The target is the bacterial FAD assembly factor SdhE.

Target sequence: MSELPQIPQPIPPADEPRETQIKRLYMRSIRRGIKEMDVILMDYADSKLREMTDGELVTYDALLAENDHDLYQWITGQVETPPTFLDMISEISAHMLKDGGVLTGN

Starting nanobody, numbered sequentially along the chain: QVQLVETGGGLVQPGGSLRLSCAASGFNIRSFNMGWARQVPGKGLEWVSRIIYGDYTDYQDSVKGRFTISRDNAKSTVYLQMNSLKPEDTAVYYCAKIILLLPIENYLWGQGTQVTVSS

Here is the predicted structure of the unmutated complex.
Amino acid sequence: MSELPQIPQPIPPADEPRETQIKRLYMRSIRRGIKEMDVILMDYADSKLREMTDGELVTYDALLAENDHDLYQWITGQVETPPTFLDMISEISAHMLKDGGVLTGN
Amino acid sequence: QVQLVETGGGLVQPGGSLRLSCAASGFNIRSFNMGWARQVPGKGLEWVSRIIYGDYTDYQDSVKGRFTISRDNAKSTVYLQMNSLKPEDTAVYYCAKIILLLPIENYLWGQGTQVTVSS
């Protein structure tokens, strides 16, 4: 096997307080492997993370576990987004347009 | 085969209306970003309107309030309702499947439909 083993991440408690979960997800949003993903997810998280329902936080947590290449292809619409993430990825894409600076279209 | 076909262009007087249709085949338009661009005579290609999943829409300033983009997912069709048309709206109108953050060369384009606004 050519891949390095993953270092185990601490598993959050099953009853993790909401504020701790939000801070953890925020840190994961702003530290990505590609600069575009840093910018996109930081902007989205700054606006939306604290407004998410508990169910949305679970979906966002799962989304942040995906690799940046896949996220980028979904957000741009280059490939079809998996059904589980479709609503959230579409909201991220729409947020980019409403922010006005990331997707000028020209 | 992935394909976009525009219809509904024609000659119309200033102040008139037209509705353009874009029939899509080979993919689910609900899952992708769609839009309209136009080639104005003597100028380059310019975007007109976009529709994103969740039906978020965006418009070039010069057409805001006059043009409305929409889609009917069941008919696999994107529409551009054009009201209060002006001579400067004269162009070939193209439907596109948009890939955000990428150059327009990466989009899927239709063949275009001519819109002429003239007395």
């Amino acid at each position: 096997m050519s891949e390095l083993p993953q270092i185990p991440q601490p598993i959050p408690p099953a009853d993790e307080p909401r504020e701790t979960q939000i801070k953890r997800l925020y840190m994961r949003s702003i530290r990505r492997g590609i600069k575009e993903m840093d910018v996109i997810l930081m902007d989205y998280a700054d606006s939306k993370l604290r407004e998410m329902t508990d169910g949305e936080l679970v979906t966002y947590d799962a989304l942040l576990a995906e690799n940046d290449h896949d996220l980028y292809q979904w957000i741009t619409g280059q490939v079809e987004t998996p059904p589980t993430f479709l609503d959230m990825i579409s909201e991220i894409s729409a947020h980019m347009l409403k922010d006005g600076g990331v997707l000028t279209g020209n | 085969q992935v394909q976009l076909v525009e219809t509904g262009g024609g000659l119309v007087q200033p102040g008139g209306s037209l509705r353009l249709s874009c029939a899509a085949s080979g993919f689910n338009i609900r899952s992708f970003n769609m839009g309209w661009a136009r080639q104005v005579p003597g100028k380059g290609l310019e975007w007109v309107s976009r529709i994103i999943y969740g039906d978020y829409t965006d418009y070039q300033d010069s057409v805001k309030g006059r043009f409305t983009i929409s889609r009917d997912n069941a008919k696999s069709t994107v529409y551009l309702q054009m009201n209060s048309l002006k001579p400067e709206d004269t162009a070939v109108y193209y439907c596109a499947k948009i890939i955000l953050l990428l150059p327009i060369e990466n989009y899927l384009w239709g063949q275009g439909t001519q819109v002429t606004v003239s007395s």

Every effect described here rests on a model's assessment of a predicted interface, so structures and outcomes alike are computed rather than measured.

## Step 1: Y53S

The substitution Y53S, in CDR2, is predicted to strengthen binding. The binder's Tyr53 lies against Leu86, Asp87 and Ser90 of the target and forms a hydrogen bond with Asp87. Serine exchanges these contacts for a hydrogen bond to Ser90, which suggests that a small polar group fits beside this target helix more comfortably than an aromatic ring. The variant becomes the working design.

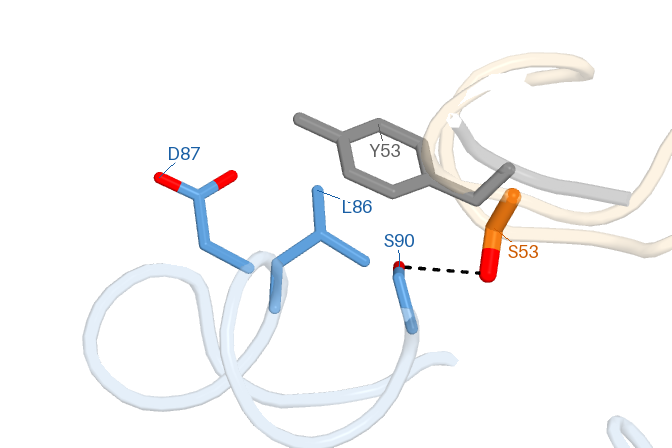
Y53S beside target Leu86, Asp87 and Ser90, with the old side chain in gray, the new one in orange and the target's residues in blue. Here and below, any dashes link polar atoms that lie close in one sampled model; a bond that most other predictions lack is treated as absent in the text.

## Step 2: L100Q

With L100Q, in CDR3, computed binding goes down sharply. Leu100 makes a backbone-to-backbone hydrogen bond with target Thr76 and rests against Thr76, Met96 and Leu97. The glutamine variant cannot be placed reliably on the target, so its contacts are unknown, but a polar amide is probably a poor match for this largely nonpolar patch. Leucine stays.

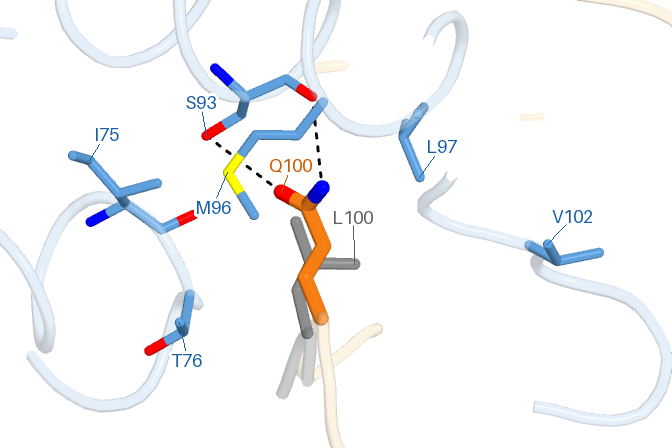
L100Q with target Thr76, Met96 and Leu97.

## Step 3: L101I

At the next CDR3 position, L101I underperforms the working design in silico by a wide margin. Leu101 sits among target Tyr72, Thr76, Met96 and Val102, whereas isoleucine yields no dependable binding geometry. The two side chains are hydrophobic isomers, so shape is the likely difficulty, since isoleucine branches closer to the backbone. The substitution is dropped.

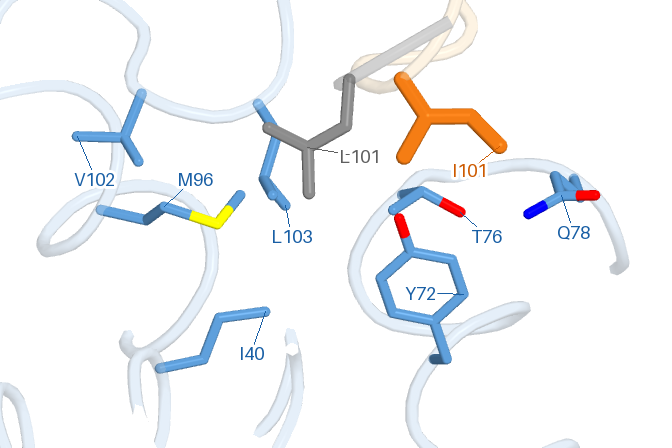
L101I among target Tyr72, Thr76, Met96 and Val102.

## Step 4: S31T

Computed binding goes up with S31T, in CDR1. Ser31 touches target Glu80 and forms a hydrogen bond with it. Threonine preserves both interactions and also reaches target Leu86, plausibly because its extra methyl group adds nonpolar surface without sacrificing the hydroxyl. Thr31 joins Ser53 in the working design.

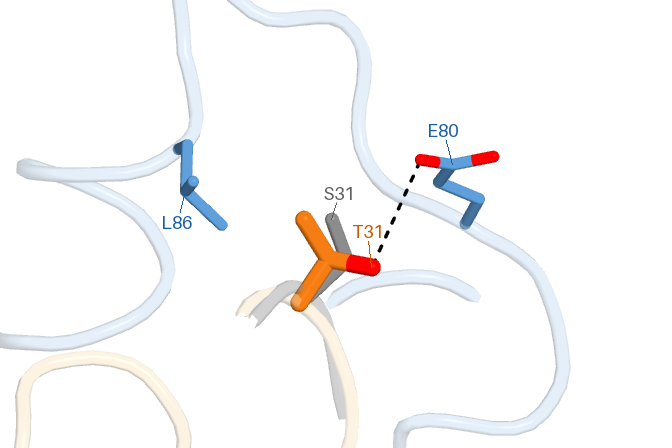
S31T next to target Glu80 and Leu86.

## Step 5: F32D

The CDR1 substitution F32D is predicted to weaken binding greatly. Phe32 lies along a target loop, contacting Gly77, Val79 and Glu80, and with aspartate the position of the binder becomes uncertain. Both the loss of the ring and the arrival of a negative charge near Glu80 may contribute. Phe32 is retained.

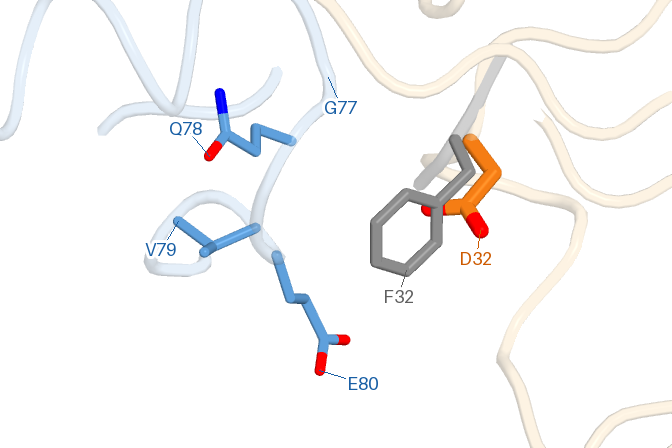
F32D, laid onto the earlier design's pose, with target Gly77, Val79 and Glu80.

## Step 6: N33H

N33H, also in CDR1, outperforms the working design in silico. Asn33 forms a hydrogen bond to the backbone of target Thr76, whereas histidine bonds to the backbone of Ile75. Elsewhere, a backbone hydrogen bond to target Ser90 passes from the binder's Ser53 to Gly54, the binder's Leu102 meets target Gln78, and Leu100 loses contact with target Met96. The imidazole may let the loops settle more favorably, so the benefit need not come from its own bond alone. His33 is carried forward.

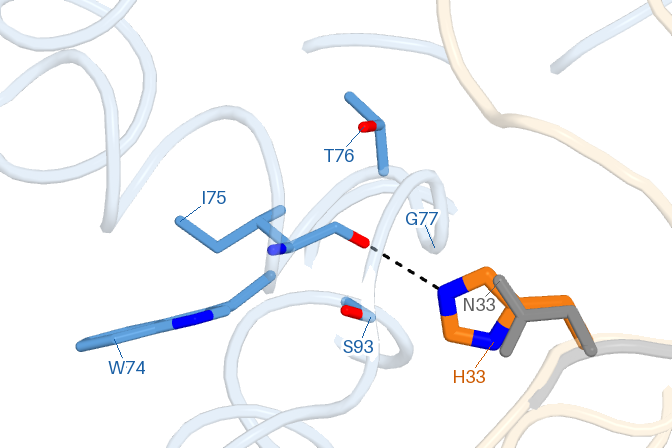
N33H near target Trp74, Ile75 and Thr76.

## Step 7: Y56E

In CDR2, Y56E is computed to be unfavorable. Tyr56 covers target Ala94 and Lys98, while glutamate keeps only the contact with Ala94. Although a carboxylate could in principle pair with the lysine, no such salt bridge appears, and the broad face of the ring seems the better partner for this surface. The working design keeps Tyr56.

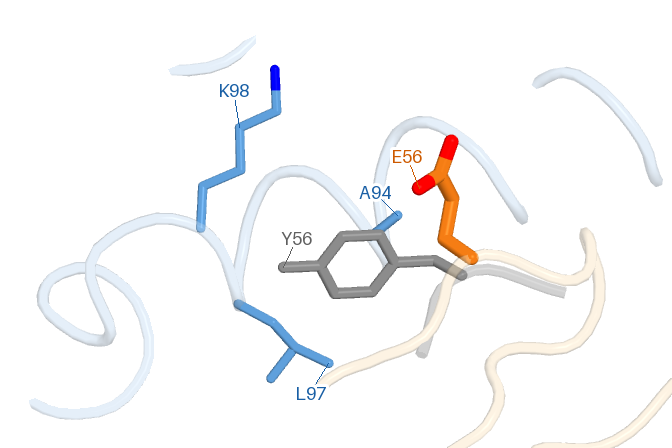
Y56E with target Ala94, Leu97 and Lys98.

## Step 8: S53I

Computed binding goes down when S53I is introduced into CDR2. Isoleucine makes contact with target Leu86 and Ser90 but cannot reproduce the serine's hydrogen bond to Ser90, and the bond from the binder's Gly54 backbone to that residue also disappears. The added nonpolar contact apparently does not repay these polar losses, and Ser53 remains.

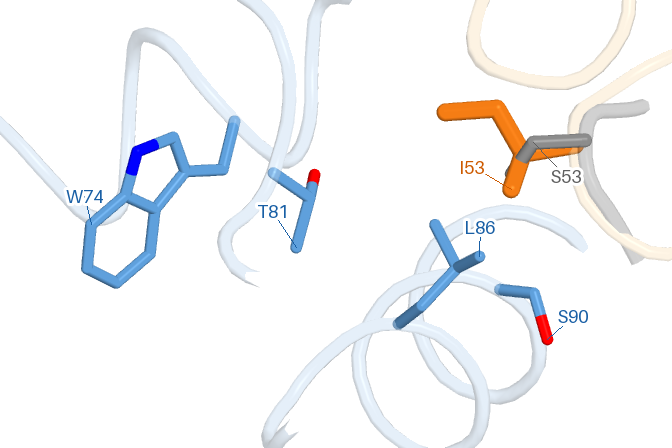
S53I beside target Leu86 and Ser90.

## Step 9: L101H

The CDR3 variant L101H underperforms in silico. In the current working design, Leu101 touches target Tyr72, Thr76, Met96 and Leu103. Histidine retains only Leu103, and the neighboring binder residue Leu102 parts from target Gln78. A flat, polar ring evidently fills this mostly hydrophobic site less well than leucine, and it is not adopted.

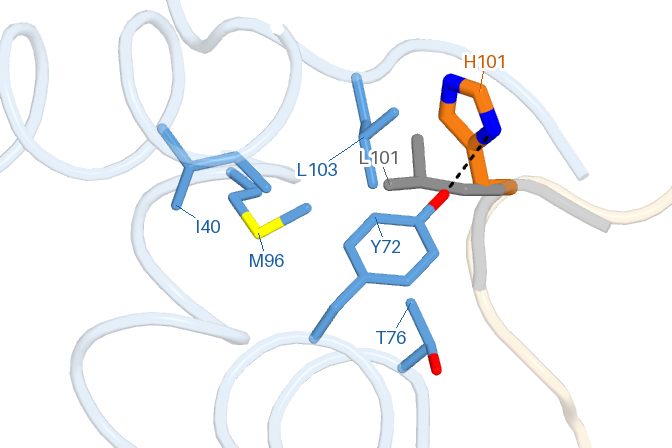
L101H among target Tyr72, Thr76, Met96 and Leu103.

## Step 10: F32N

F32N, in CDR1, is predicted to weaken binding. Where phenylalanine spans target Gly77, Val79 and Glu80, asparagine only grazes Gly77, and the backbone bond to target Ser90 moves from the binder's Gly54 to Ser53. Because asparagine is neutral, losing the ring appears costly in itself, and charge may account for the larger penalty with aspartate. Phenylalanine is kept.

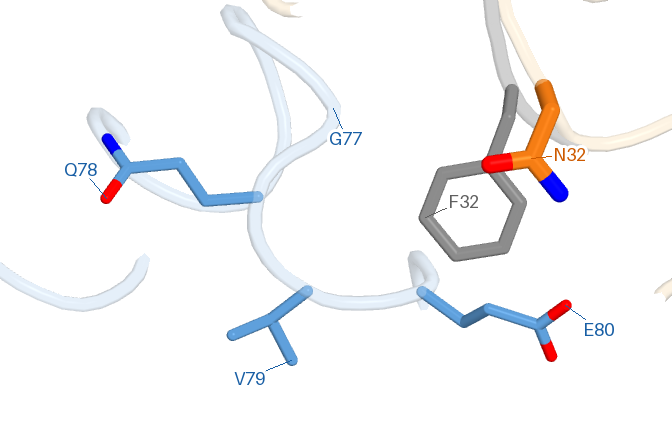
F32N along the target loop from Gly77 to Glu80.

## Step 11: L100Y

L100Y, in CDR3, is computed to be strongly unfavorable. Leu100 now lies against target Thr76 and Ser93 and still makes its backbone bond with Thr76. No trustworthy arrangement of the complex emerges with tyrosine. Its bulk, its hydroxyl or both may be hard to accommodate, although there are no contacts to confirm this. The working design is unchanged.

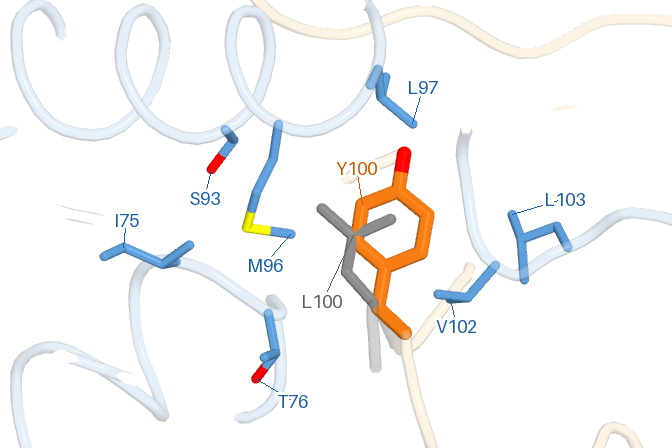
L100Y with target Thr76, Ser93, Met96 and Leu97.

## Step 12: R30G

Computed binding is essentially unchanged by R30G, in CDR1. Arg30 only brushes target Leu86, and glycine makes no persistent contact with the target. That a long, charged side chain can be removed with so little effect suggests that it lies at the margin of the interface. With no clear gain, Arg30 stays.

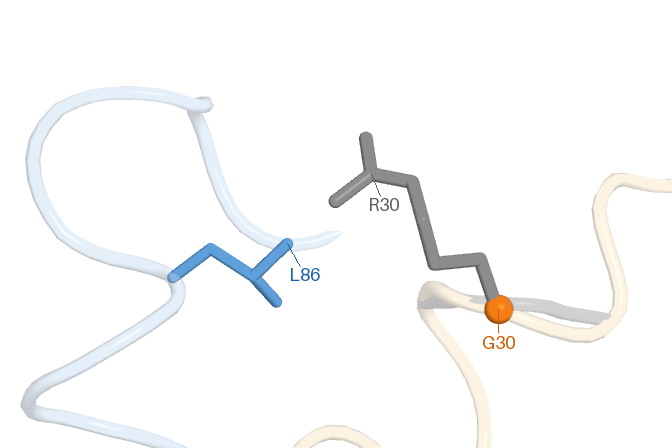
R30G near target Leu86.

## Step 13: R30Y

At the same position, R30Y performs on a par with the working design in silico. Tyrosine settles against target Leu86, which arginine scarcely reaches. The binder's Leu100 also regains target Met96, and the backbone bond to target Ser90 shifts from Gly54 to Ser53. Additional contact thus does not necessarily improve predicted binding, and the substitution is set aside.

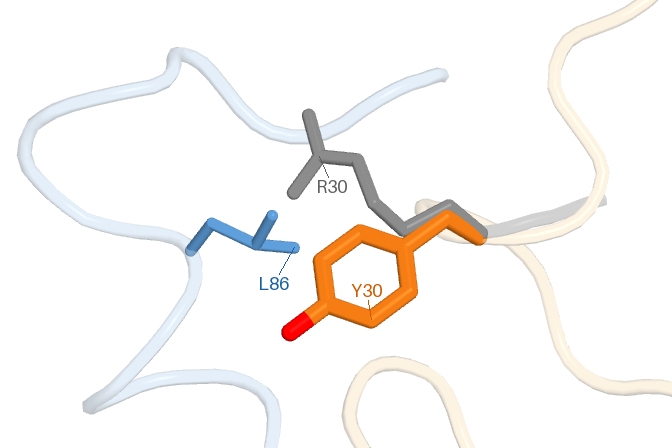
R30Y near target Leu86.

## Step 14: S53Y

S53Y, which restores the starting CDR2 residue, is predicted to weaken binding severely. Tyrosine touches target Ser90, but the hydrogen bonds to it from the binder's Ser53 and Gly54 are lost, and the original bond to target Asp87 does not return. Together with the isoleucine result, this suggests that large side chains here hinder the close approach of CDR2 to the helix. Serine is retained.

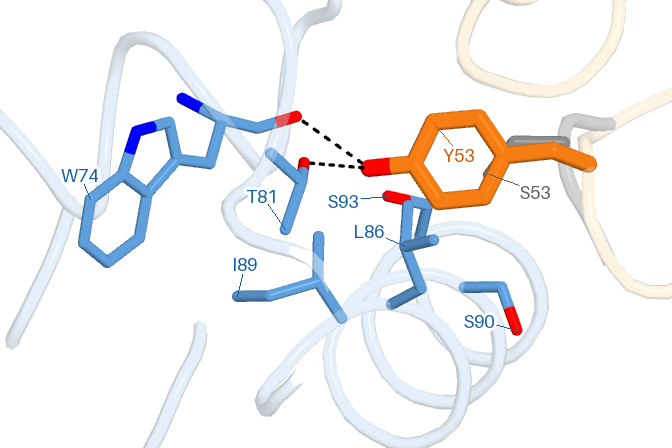
S53Y beside target Leu86, Ile89 and Ser90.

## Step 15: R50P

The CDR2 substitution R50P is computed to be roughly neutral. Proline keeps the arginine's contact with target Leu97 and adds one with target Leu103. The binder's Trp47 and Ile98 also reach Leu103, while its Leu101 trades that residue for target Val102. The packing appears to be redistributed without net benefit, and the positive charge seems dispensable. Arg50 remains in the working design.

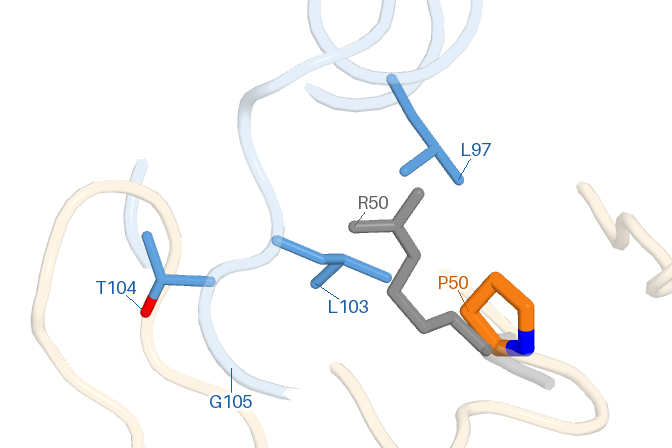
R50P with target Leu97 and Leu103.

## Step 16: L100F

With L100F, in CDR3, computed binding goes down. Phenylalanine preserves the backbone bond and the contact with target Thr76, and it meets Leu97 and Leu103 in place of Ser93. The binder's Ile99 gains target Gly77, but Arg50 loses target Leu97 and Leu102 loses target Gln78. The ring may therefore win its contacts at its neighbors' expense. The penalty is milder than with glutamine or tyrosine, consistent with a site that prefers nonpolar groups, and leucine is again kept.

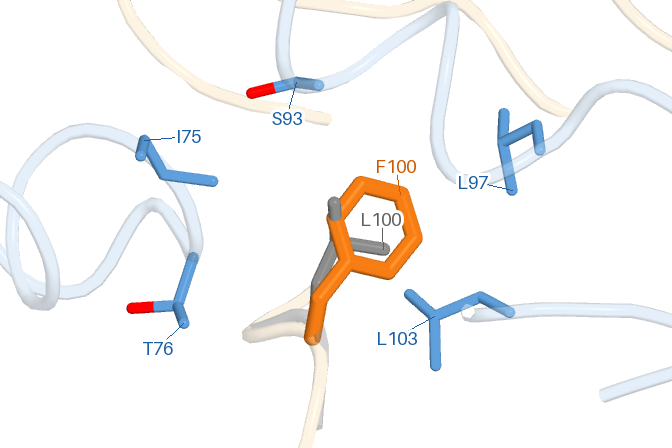
L100F with target Thr76, Ser93, Leu97 and Leu103.

## Step 17: H33Q

H33Q, in CDR1, greatly underperforms the working design in silico. His33 forms a hydrogen bond to the backbone of target Ile75, whereas the glutamine variant finds no well-defined placement. Glutamine can also donate hydrogen bonds, so polarity alone seems insufficient, and the more rigid geometry of the imidazole may matter. His33 stays.

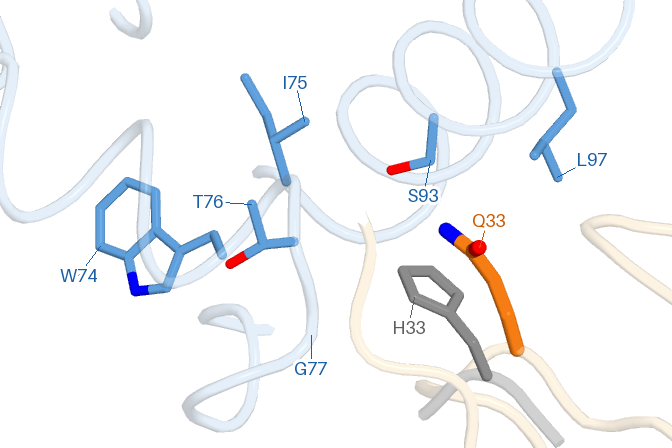
H33Q near target Ile75, Thr76 and Ser93.

## Step 18: H33V

H33V, at the same site, is predicted to weaken binding by a large amount. The valine side chain cannot bond to target Ile75 and has no lasting contact with the target. The binder shifts position, and although its Leu100 picks up target Met96, Gly54 loses its bond to target Ser90. This supports the inference that histidine helps to orient the binder, and valine is discarded.

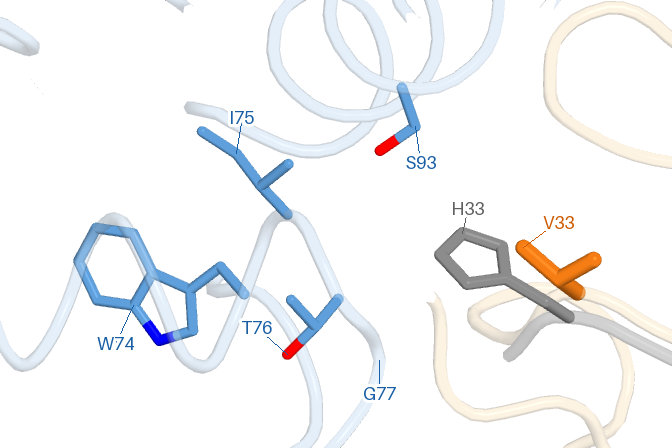
H33V near target Trp74, Ile75 and Thr76.

## The resulting design

The best design overall carries Y53S + S31T + N33H. It far outperforms the starting nanobody in silico, and its interface is predicted with confidence.

Final sequence: QVQLVETGGGLVQPGGSLRLSCAASGFNIRTFHMGWARQVPGKGLEWVSRIISGDYTDYQDSVKGRFTISRDNAKSTVYLQMNSLKPEDTAVYYCAKIILLLPIENYLWGQGTQVTVSS

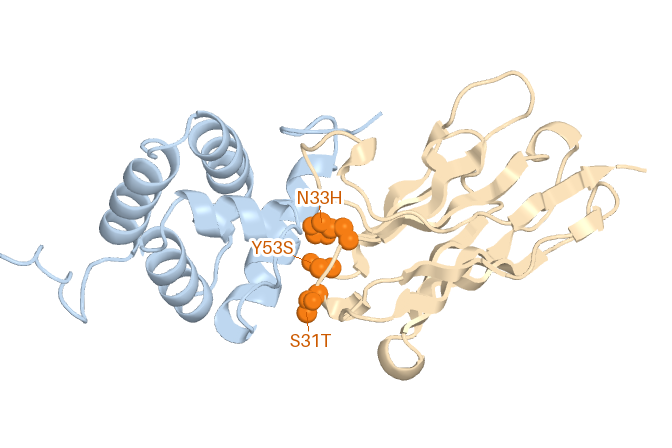
The whole final complex, with the target in pale blue, the binder in pale orange and the side chains that differ from the start as orange spheres.

Against this surface of SdhE, the predictions favor a hydrophobic CDR3 of closely matched shape, flanked by well-placed hydrogen bonds. Leucine is preferred at binder position 100, which pairs with the backbone of target Thr76, and at position 101, which meets target Tyr72, Thr76, Met96 and Leu103. The polar and aromatic replacements tried at these positions are disfavored, as is even isoleucine at 101. The adjacent Ile99 and Leu102 contact target Gln78, although their preferences are untested.

In CDR1, the predictions favor threonine at 31, which touches target Glu80 and Leu86 in the final complex but no longer shows its hydrogen bond. They also favor phenylalanine over small polar or acidic residues at 32, and histidine at 33, bonded to the backbone of target Ile75. In CDR2, they favor a small hydroxyl side chain at 53, which joins the Gly54 backbone in bonding to target Ser90, and tyrosine at 56, against target Ala94 and Lys98. Positions 30 and 50 tolerate the substitutions tried without benefiting from them. Computed binding is best preserved by avoiding bulk at 53, loss of the rings at 32, 33 and 56, and changes in the shape or polarity of Leu100 and Leu101.